Side-chain changes in a minibinder against a DUF255 domain-containing protein

The target was a DUF255 domain-containing protein from Campylobacterota, possibly a single domain of it, and the binder was a 71-residue miniprotein. Every structure and outcome described here reflects how a predictive model saw the interface, and none was measured in a laboratory.

Target sequence: MKGRAMRNMMKLWAVVLLFGTVLFGAELHWEEDTATAFAKAKAENKNVMLMVEASRCRWCEKMKEETLSNEEVQKRLQNYILVKVLRSDKEEMKVLPESYYPAPSTFFMTPDGEIIERAIGFFEAEDFITYINDVEAN

Starting design: QRNRRRRELREGLVELVEDDESLEEILGLIKYVYKAYLEVKDEDKELAENLIKQIKQLFEKYEKKYKEENQ

In silico complex, binder last:
């Protein structure tokens, strides 16, 4: 029962699983626009995370590089439909109650467009996770 | 949530302004901070004073940008 071929197969599967896990790390999928995002949210019965950005925004870049790249954040955000809106895009900004927010600003919303939680400004991963926890606690 | 919003305001919104920000965008942030000031002015004097300082700093950025565009 303990042939050389069986041990080799088990080692091969272990190596494949390790490489597969590393190669397919968590990644975020951003919807093309708000209409697509909310339609998908309704169809899948998922909440939306909407991020307000500006075209030249060093804090938006820092949030992408440090907060949104965090593995726990990426894991938690798999449960959400994700969309970005440029603050200068007046039509897209209509899904929010104000025409201006600091960039970056993050809104967790129901499929019907009601705001559950908002994070105004830049947050490191640990603080950003507390906003996600608050969304999911209610 | 009130404590978290007040912490966000204390940490400063002025730093979110890019050096080449437009007049419209600087004014947008000034109005945003002023609205926050009105919400807290009767409840948290220290935070209210901090927000006034931020408005002053934002107005200085606005004046600098205005002069650059209108010379």
């Amino acid at each position: 029962m303990k042939g050389r071929a069986m041990r080799n197969m088990m080692k091969l599967w272990a190596v494949v699983l390790l490489f597969g896990t590393v190669l397919f790390g968590a990644e975020l999928h951003w919807e093309e626009d708000t209409a697509t995002a909310f339609a998908k949210a309704k169809a899948e019965n998922k909440n939306v995370m909407l991020m307000v950005e500006a075209s030249r925004c060093r804090w938006c870049e820092k949030m992408k590089e440090e907060t949104l790249s965090n593995e726990e954040v990426q894991k938690r955000l798999q449960n959400y439909i994700l969309v970005k809106v440029l603050r200068s895009d007046k039509e897209e900004m209509k899904v929010l109650p104000e025409s201006y927010y600091p960039a970056p600003s993050t809104f967790f919303m129901t499929p019907d467009g009601e705001i559950i939680e908002r994070a105004i400004g830049f947050f490191e991963a640990e603080d950003f996770i507390t906003y996600i926890n608050d969304v999911e606690a209610n | 949530q009130r404590n978290r919003r007040r912490r966000e305001l204390r940490e400063g919104l002025v730093e979110l302004v890019e050096d080449d920000e437009s007049l419209e965008e600087i004014l947008g942030l000034i109005k945003y901070v002023y609205k926050a000031y009105l919400e807290v002015k009767d409840e948290d004097k220290e935070l209210a004073e901090n927000l006034i300082k931020q408005i002053k700093q934002l107005f200085e950025k606005y004046e600098k940008k205005y002069k650059e565009e209108n010379q």

The starting design met the target with two helices and the loop between them. On helix 1, R4 formed salt bridges with target E117 and D134, E8 lay against target F123 and hydrogen-bonded to target Y131, and L16 rested on target W59, P102 and G121. The acidic loop faced target R56, R58 and R87. On helix 2, L29 and Y32 covered the target's Y100–P102 segment, while E25 and K35 paired with target R87 and E98, respectively. Each variant carried one change to the template, meaning the best design up to that point.

1. R4→Y, in helix 1, scored level with the starting design. The arginine's salt bridges to target E117 and D134 and its contact with target Y131 gave way to tyrosine packing against target E117 and R118. Binder E8 also reached target I120. The new packing may have offset the lost charge pairs, and the template kept R4.

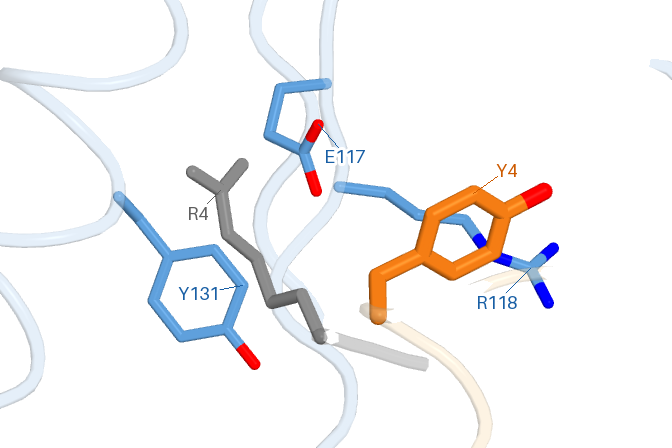
R4→Y near target E117, R118 and Y131, with the old binder laid onto the new pose, the old side chain gray, the new one orange and target residues blue. Each close-up shows one of several predicted models, with close polar atoms joined by dashes; only those that persist from model to model count as bonds in the text.

2. L9→Q, in helix 1, was predicted to strengthen binding. Leucine had made no lasting contact, whereas glutamine hydrogen-bonded to target Y131 and the backbone of target R118 and lay against target I120 and F123. Binder R5 took over from R4 at target Y131 and D134 and no longer sat near the like charge of target R118. An amide plausibly suited this patch, where polar groups lie among hydrophobic side chains. Q9 entered the template.

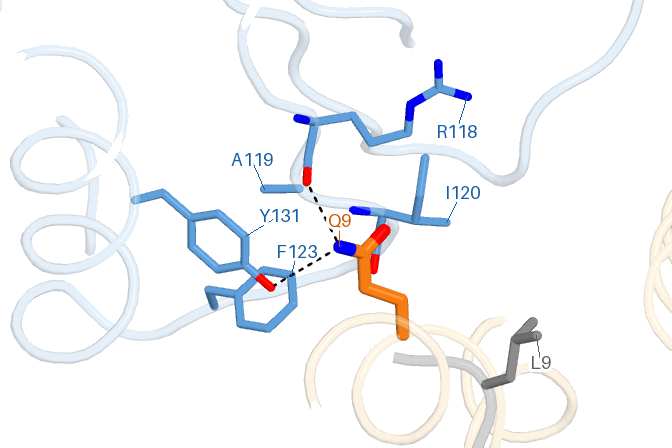
L9→Q among target R118, I120, F123 and Y131, with the old binder laid onto the new pose.

3. With L16→P, late in helix 1, the modelled interface deteriorated sharply. Leucine had rested on target W59 and P102, and without it the binder could not be placed reliably. Proline lacks both leucine's reach and a backbone NH, so it probably removed hydrophobic packing and disturbed the helix as well. L16 stayed.

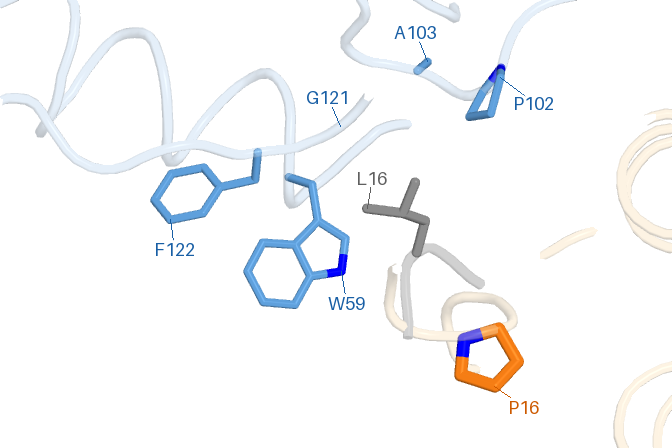
L16→P near target W59, P102 and G121, with the variant laid onto the earlier design's pose.

4. E25→Y, in helix 2, scored below the template and was dropped. Tyrosine lay against target R87 but could not reproduce the glutamate's salt bridge to it. The binder shifted, E15 lost its backbone hydrogen bond to target W59, and E18 lost contacts with target C57 and R58. The charge pair may therefore have helped to position the neighbouring binder loop.

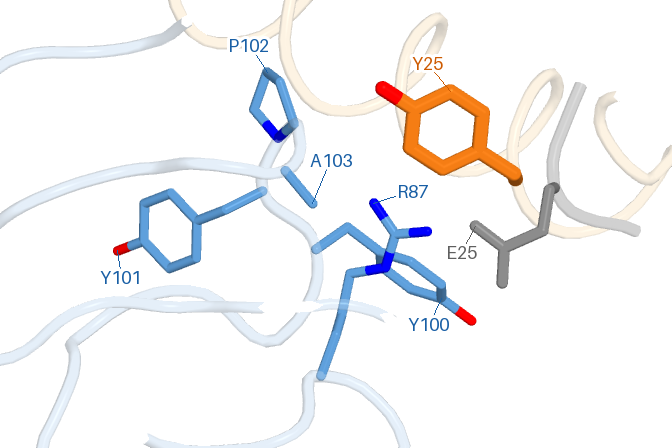
E25→Y beside target R87 and the target's Y100–A103 segment.

5. Q9→F, in helix 1, left the score essentially unchanged. The glutamine's hydrogen bonds and packing disappeared, and phenylalanine found no consistent partner. Binder R5 also left target Y131 and D134, while binder Y32 gained a contact with target I120. The contacts did not explain why these losses cost so little. The template retained Q9.

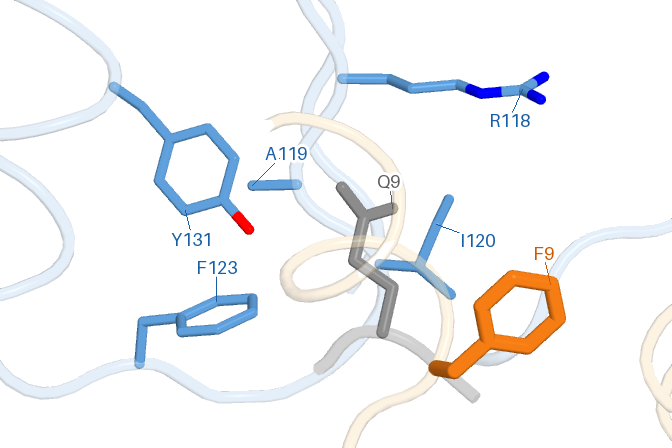
Q9→F with target R118, A119, I120, F123 and Y131.

6. E15→D, in helix 1, was neither superior nor inferior by the score. Both residues made a backbone hydrogen bond to target W59, an interaction that presumably did not depend on the length of the acidic side chain. E15 was kept.

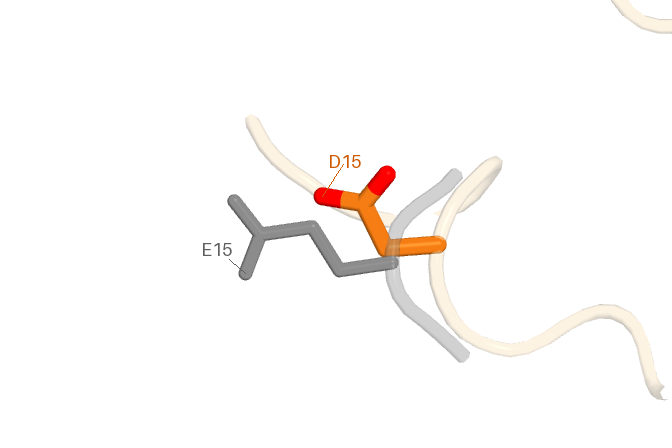
E15→D, with no target residue close enough to be drawn.

7. E8→N, also in helix 1, scored about the same as the template and was not adopted. In this template E8 had no persistent contact with the target, and asparagine made none either, so there was apparently little to lose by removing the charge.

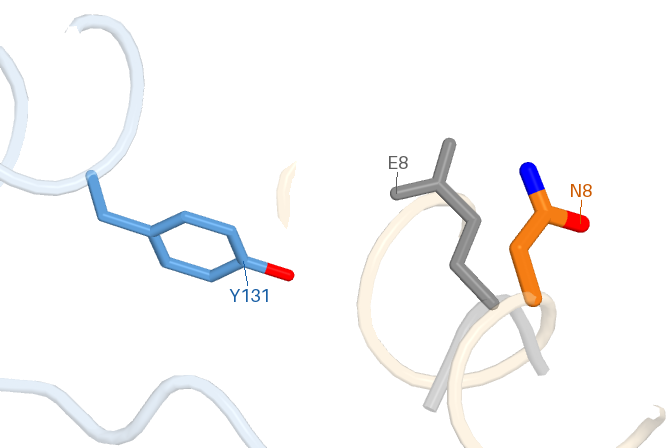
E8→N near target Y131.

8. Q9→I was predicted to weaken binding. Isoleucine kept none of the glutamine's contacts with target R118, I120, F123 and Y131, and the binder moved. As in the starting design, binder R4 engaged target Y131 and D134, leaving binder R5 near the positive charge of target R118. Both aliphatic residues tried here thus shared an arrangement that may have been unfavourable; lost hydrogen bonds alone could not be the reason, since phenylalanine had been tolerated. Q9 remained.

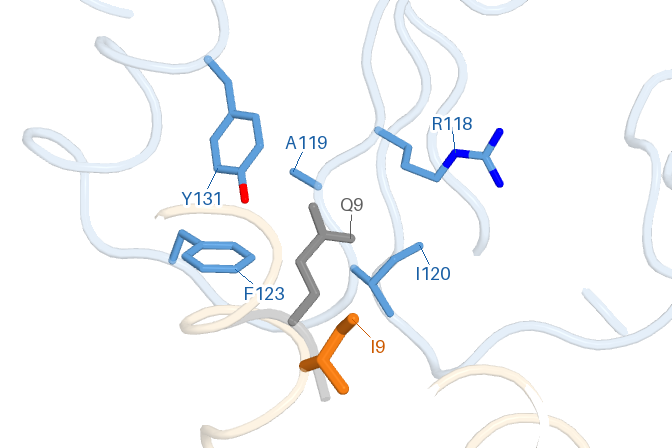
Q9→I facing target R118, A119, I120, F123 and Y131.

9. E18→I, in the binder's loop, scored far below the template. Glutamate had lain against target C57 and R58 and hydrogen-bonded to the latter's backbone. The variant yielded no dependable binding geometry, probably because a branched hydrocarbon cannot satisfy an exposed backbone group. The change was discarded.

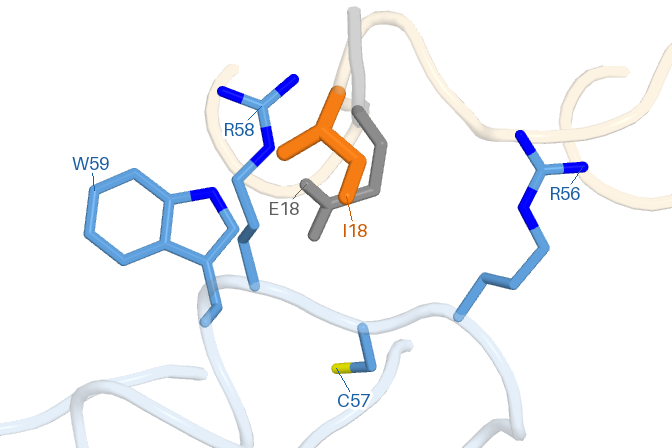
E18→I beside target R56, C57, R58 and W59.

10. With L29→M, in helix 2, the modelled interface improved. Methionine touched the same target residues as leucine, Y100 and P102, so no new partner accounted for the gain. Its flexible, unbranched chain may have fitted more closely over the two rings. This variant became the template.

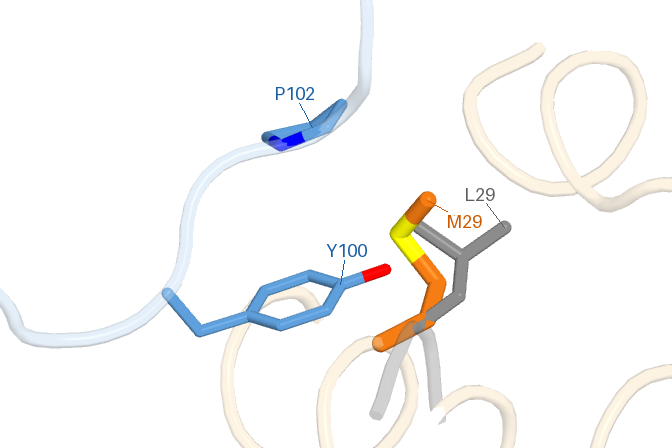
L29→M against target Y100 and P102.

11. G28→M, next door in helix 2, was greatly inferior by the score. Glycine had only grazed target Y100, and with methionine the model found no convincing placement for the binder. The helix probably passed too close to the target here to admit a long side chain. G28 was retained.

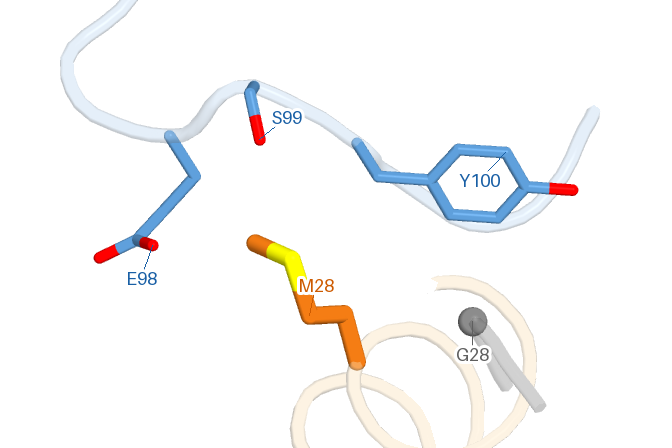
G28→M near target E98, S99 and Y100.

12. Y32→F, in helix 2, made no appreciable difference to the score. Phenylalanine preserved the packing against target Y100, Y101 and P102 and added target I120, while binder R2 gained a salt bridge to target D134. The tyrosine hydroxyl thus seemed dispensable, although the template kept Y32.

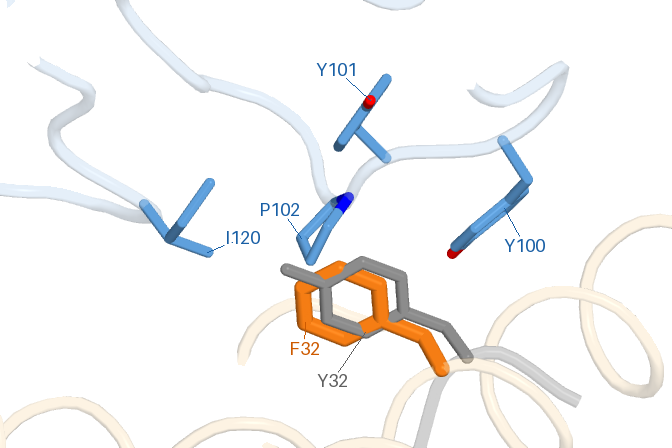
Y32→F among target Y100, Y101, P102 and I120.

13. M29→F was predicted to weaken binding severely. The ring still met target Y100 and P102, but on the other helix binder Q9 lost its hydrogen bond to the backbone of target R118 and its contact with target A119. A rigid group bulkier than leucine or methionine may have kept the two helices from seating together on the target. M29 stayed.

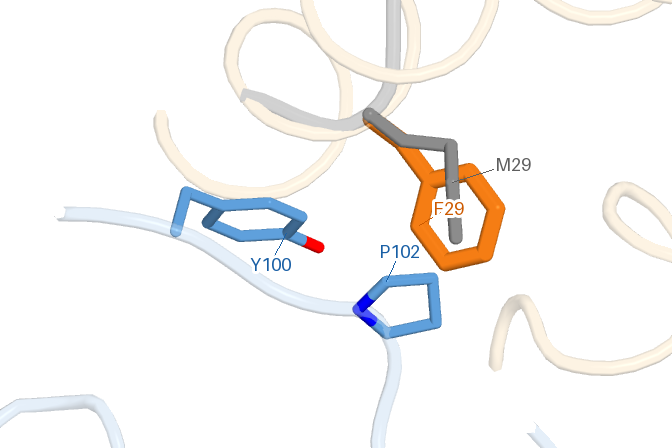
M29→F against target Y100 and P102.

14. E18→D, in the loop, scored far below the template and was set aside. Glutamate had provided packing on target C57 and R58, together with a salt bridge to that arginine and a hydrogen bond to its backbone. With aspartate, the binder's position became uncertain. Because the charge was conserved, the likely cause was a side chain one methylene too short.

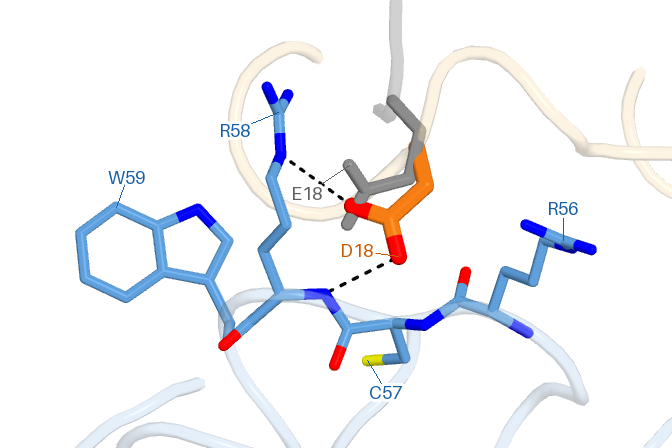
E18→D with target R56, C57, R58 and W59.

15. R10→Y, in helix 1, was superior by the score. Arginine had lacked a stable partner, whereas tyrosine hydrogen-bonded to target R118, and binder R6 no longer lay near that residue's positive charge. Binder Q9 gave up its hydrogen bonds to target R118 and Y131, but binder E8 engaged target F123 and Y131, and binder Y32 reached target I120. A neutral polar group on this arginine-rich helix plausibly made a better neighbour for a target arginine. Y10 was carried forward.

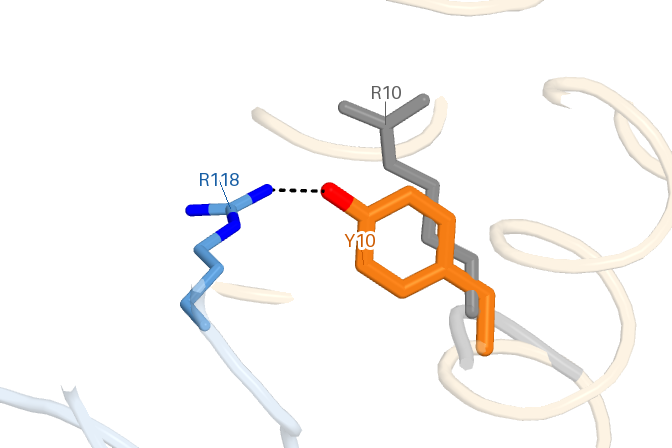
R10→Y beside target R118.

16. E18→Q scored on a par with the template, which kept E18. Glutamine gave up the salt bridge to target R58 but still touched target C57 and hydrogen-bonded to the backbones of target R56 and R58. Taken with the isoleucine and aspartate variants, this suggested that the loop position needed sufficient length and a polar tip more than a negative charge.

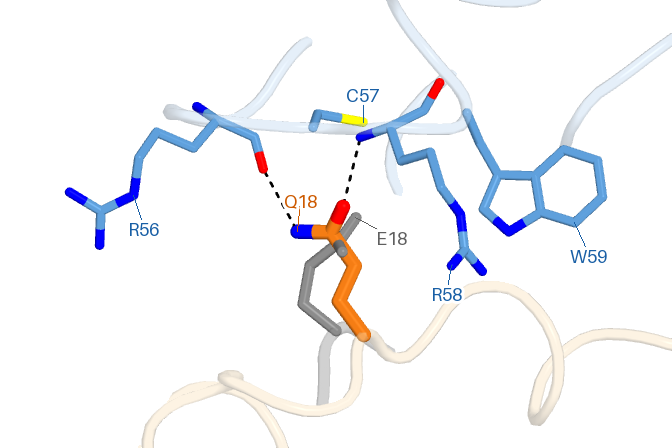
E18→Q near target R56, C57, R58 and W59.

17. After Y32→L, in helix 2, the modelled interface deteriorated greatly. Tyrosine had spanned target Y100, Y101, P102 and I120, of which leucine reached only Y101. Binder L13 also lost target P102, and new contacts from binder L16 to target P102 and G121 evidently did not compensate. Since phenylalanine had served about equally well, a broad aromatic face appeared to be what mattered. Y32 remained.

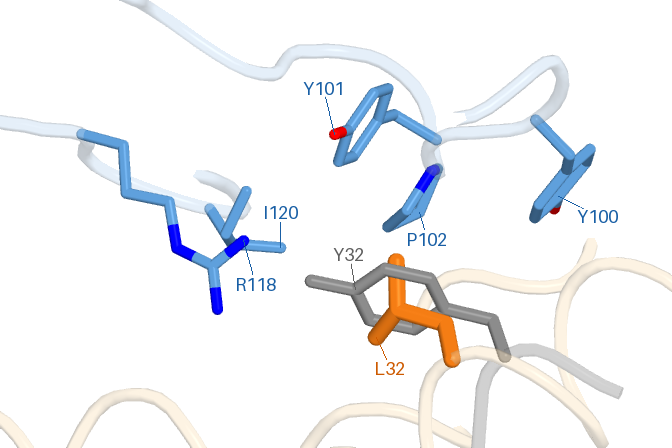
Y32→L among target Y100, Y101, P102, R118 and I120.

18. L13→Y, in helix 1, scored below the template. Both side chains lay against target P102, but in the variant binder E8 lost target F123 and Y131 and sat near the like charge of target D127, while binder Q9 lost target A119. The larger residue may have nudged the preceding turn of helix out of place. L13 was kept.

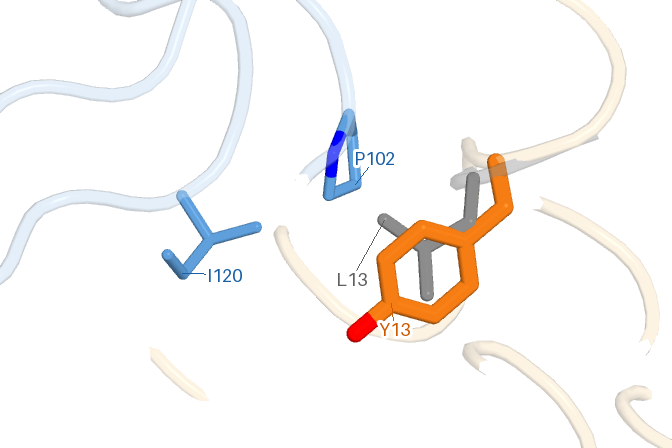
L13→Y beside target P102 and I120.

The best design overall was variant 15, which combined L9→Q/R10→Y/L29→M. It scored far above the starting design, and its interface was predicted with confidence.

Final design: QRNRRRREQYEGLVELVEDDESLEEILGMIKYVYKAYLEVKDEDKELAENLIKQIKQLFEKYEKKYKEENQ

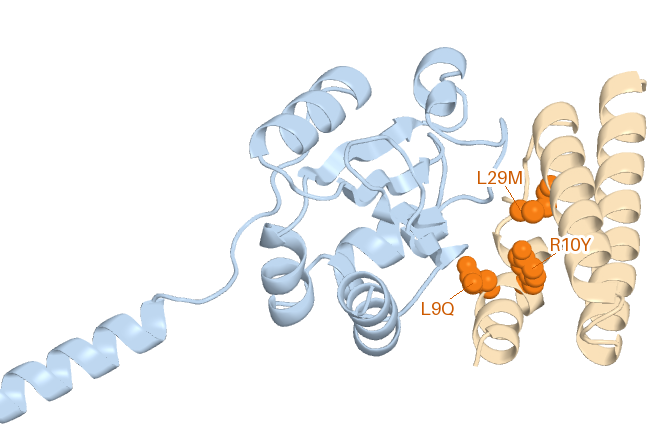
The whole final complex, with the target pale blue, the binder pale orange and the side chains of L9→Q/R10→Y/L29→M as orange spheres.

Against this target, the predictions favoured a binder that engaged three regions. Along helix 1, they preferred glutamine at position 9, set against target A119, I120, F123 and Y131, over leucine or isoleucine, although phenylalanine did about as well. Tyrosine at position 10 partnered target R118, binder R5 paired with target D134, and leucines at 13 and 16 covered target P102 and W59. Positions 4, 8 and 15 each tolerated the one substitution tried.

At the target's basic patch, the predictions favoured glutamate or glutamine at binder position 18, long enough to reach the backbone of target R58, and glutamate at 25 opposite target R87. Over the target's Y100–P102 segment, they favoured glycine at 28, flexible methionine at 29 and an aromatic ring at 32. The changes most to be avoided, by prediction, were proline at 16, a short or nonpolar residue at 18, a long side chain at 28, a ring at 29 and loss of the ring at 32. Tyrosine at 13 or 25 carried a smaller but clear penalty.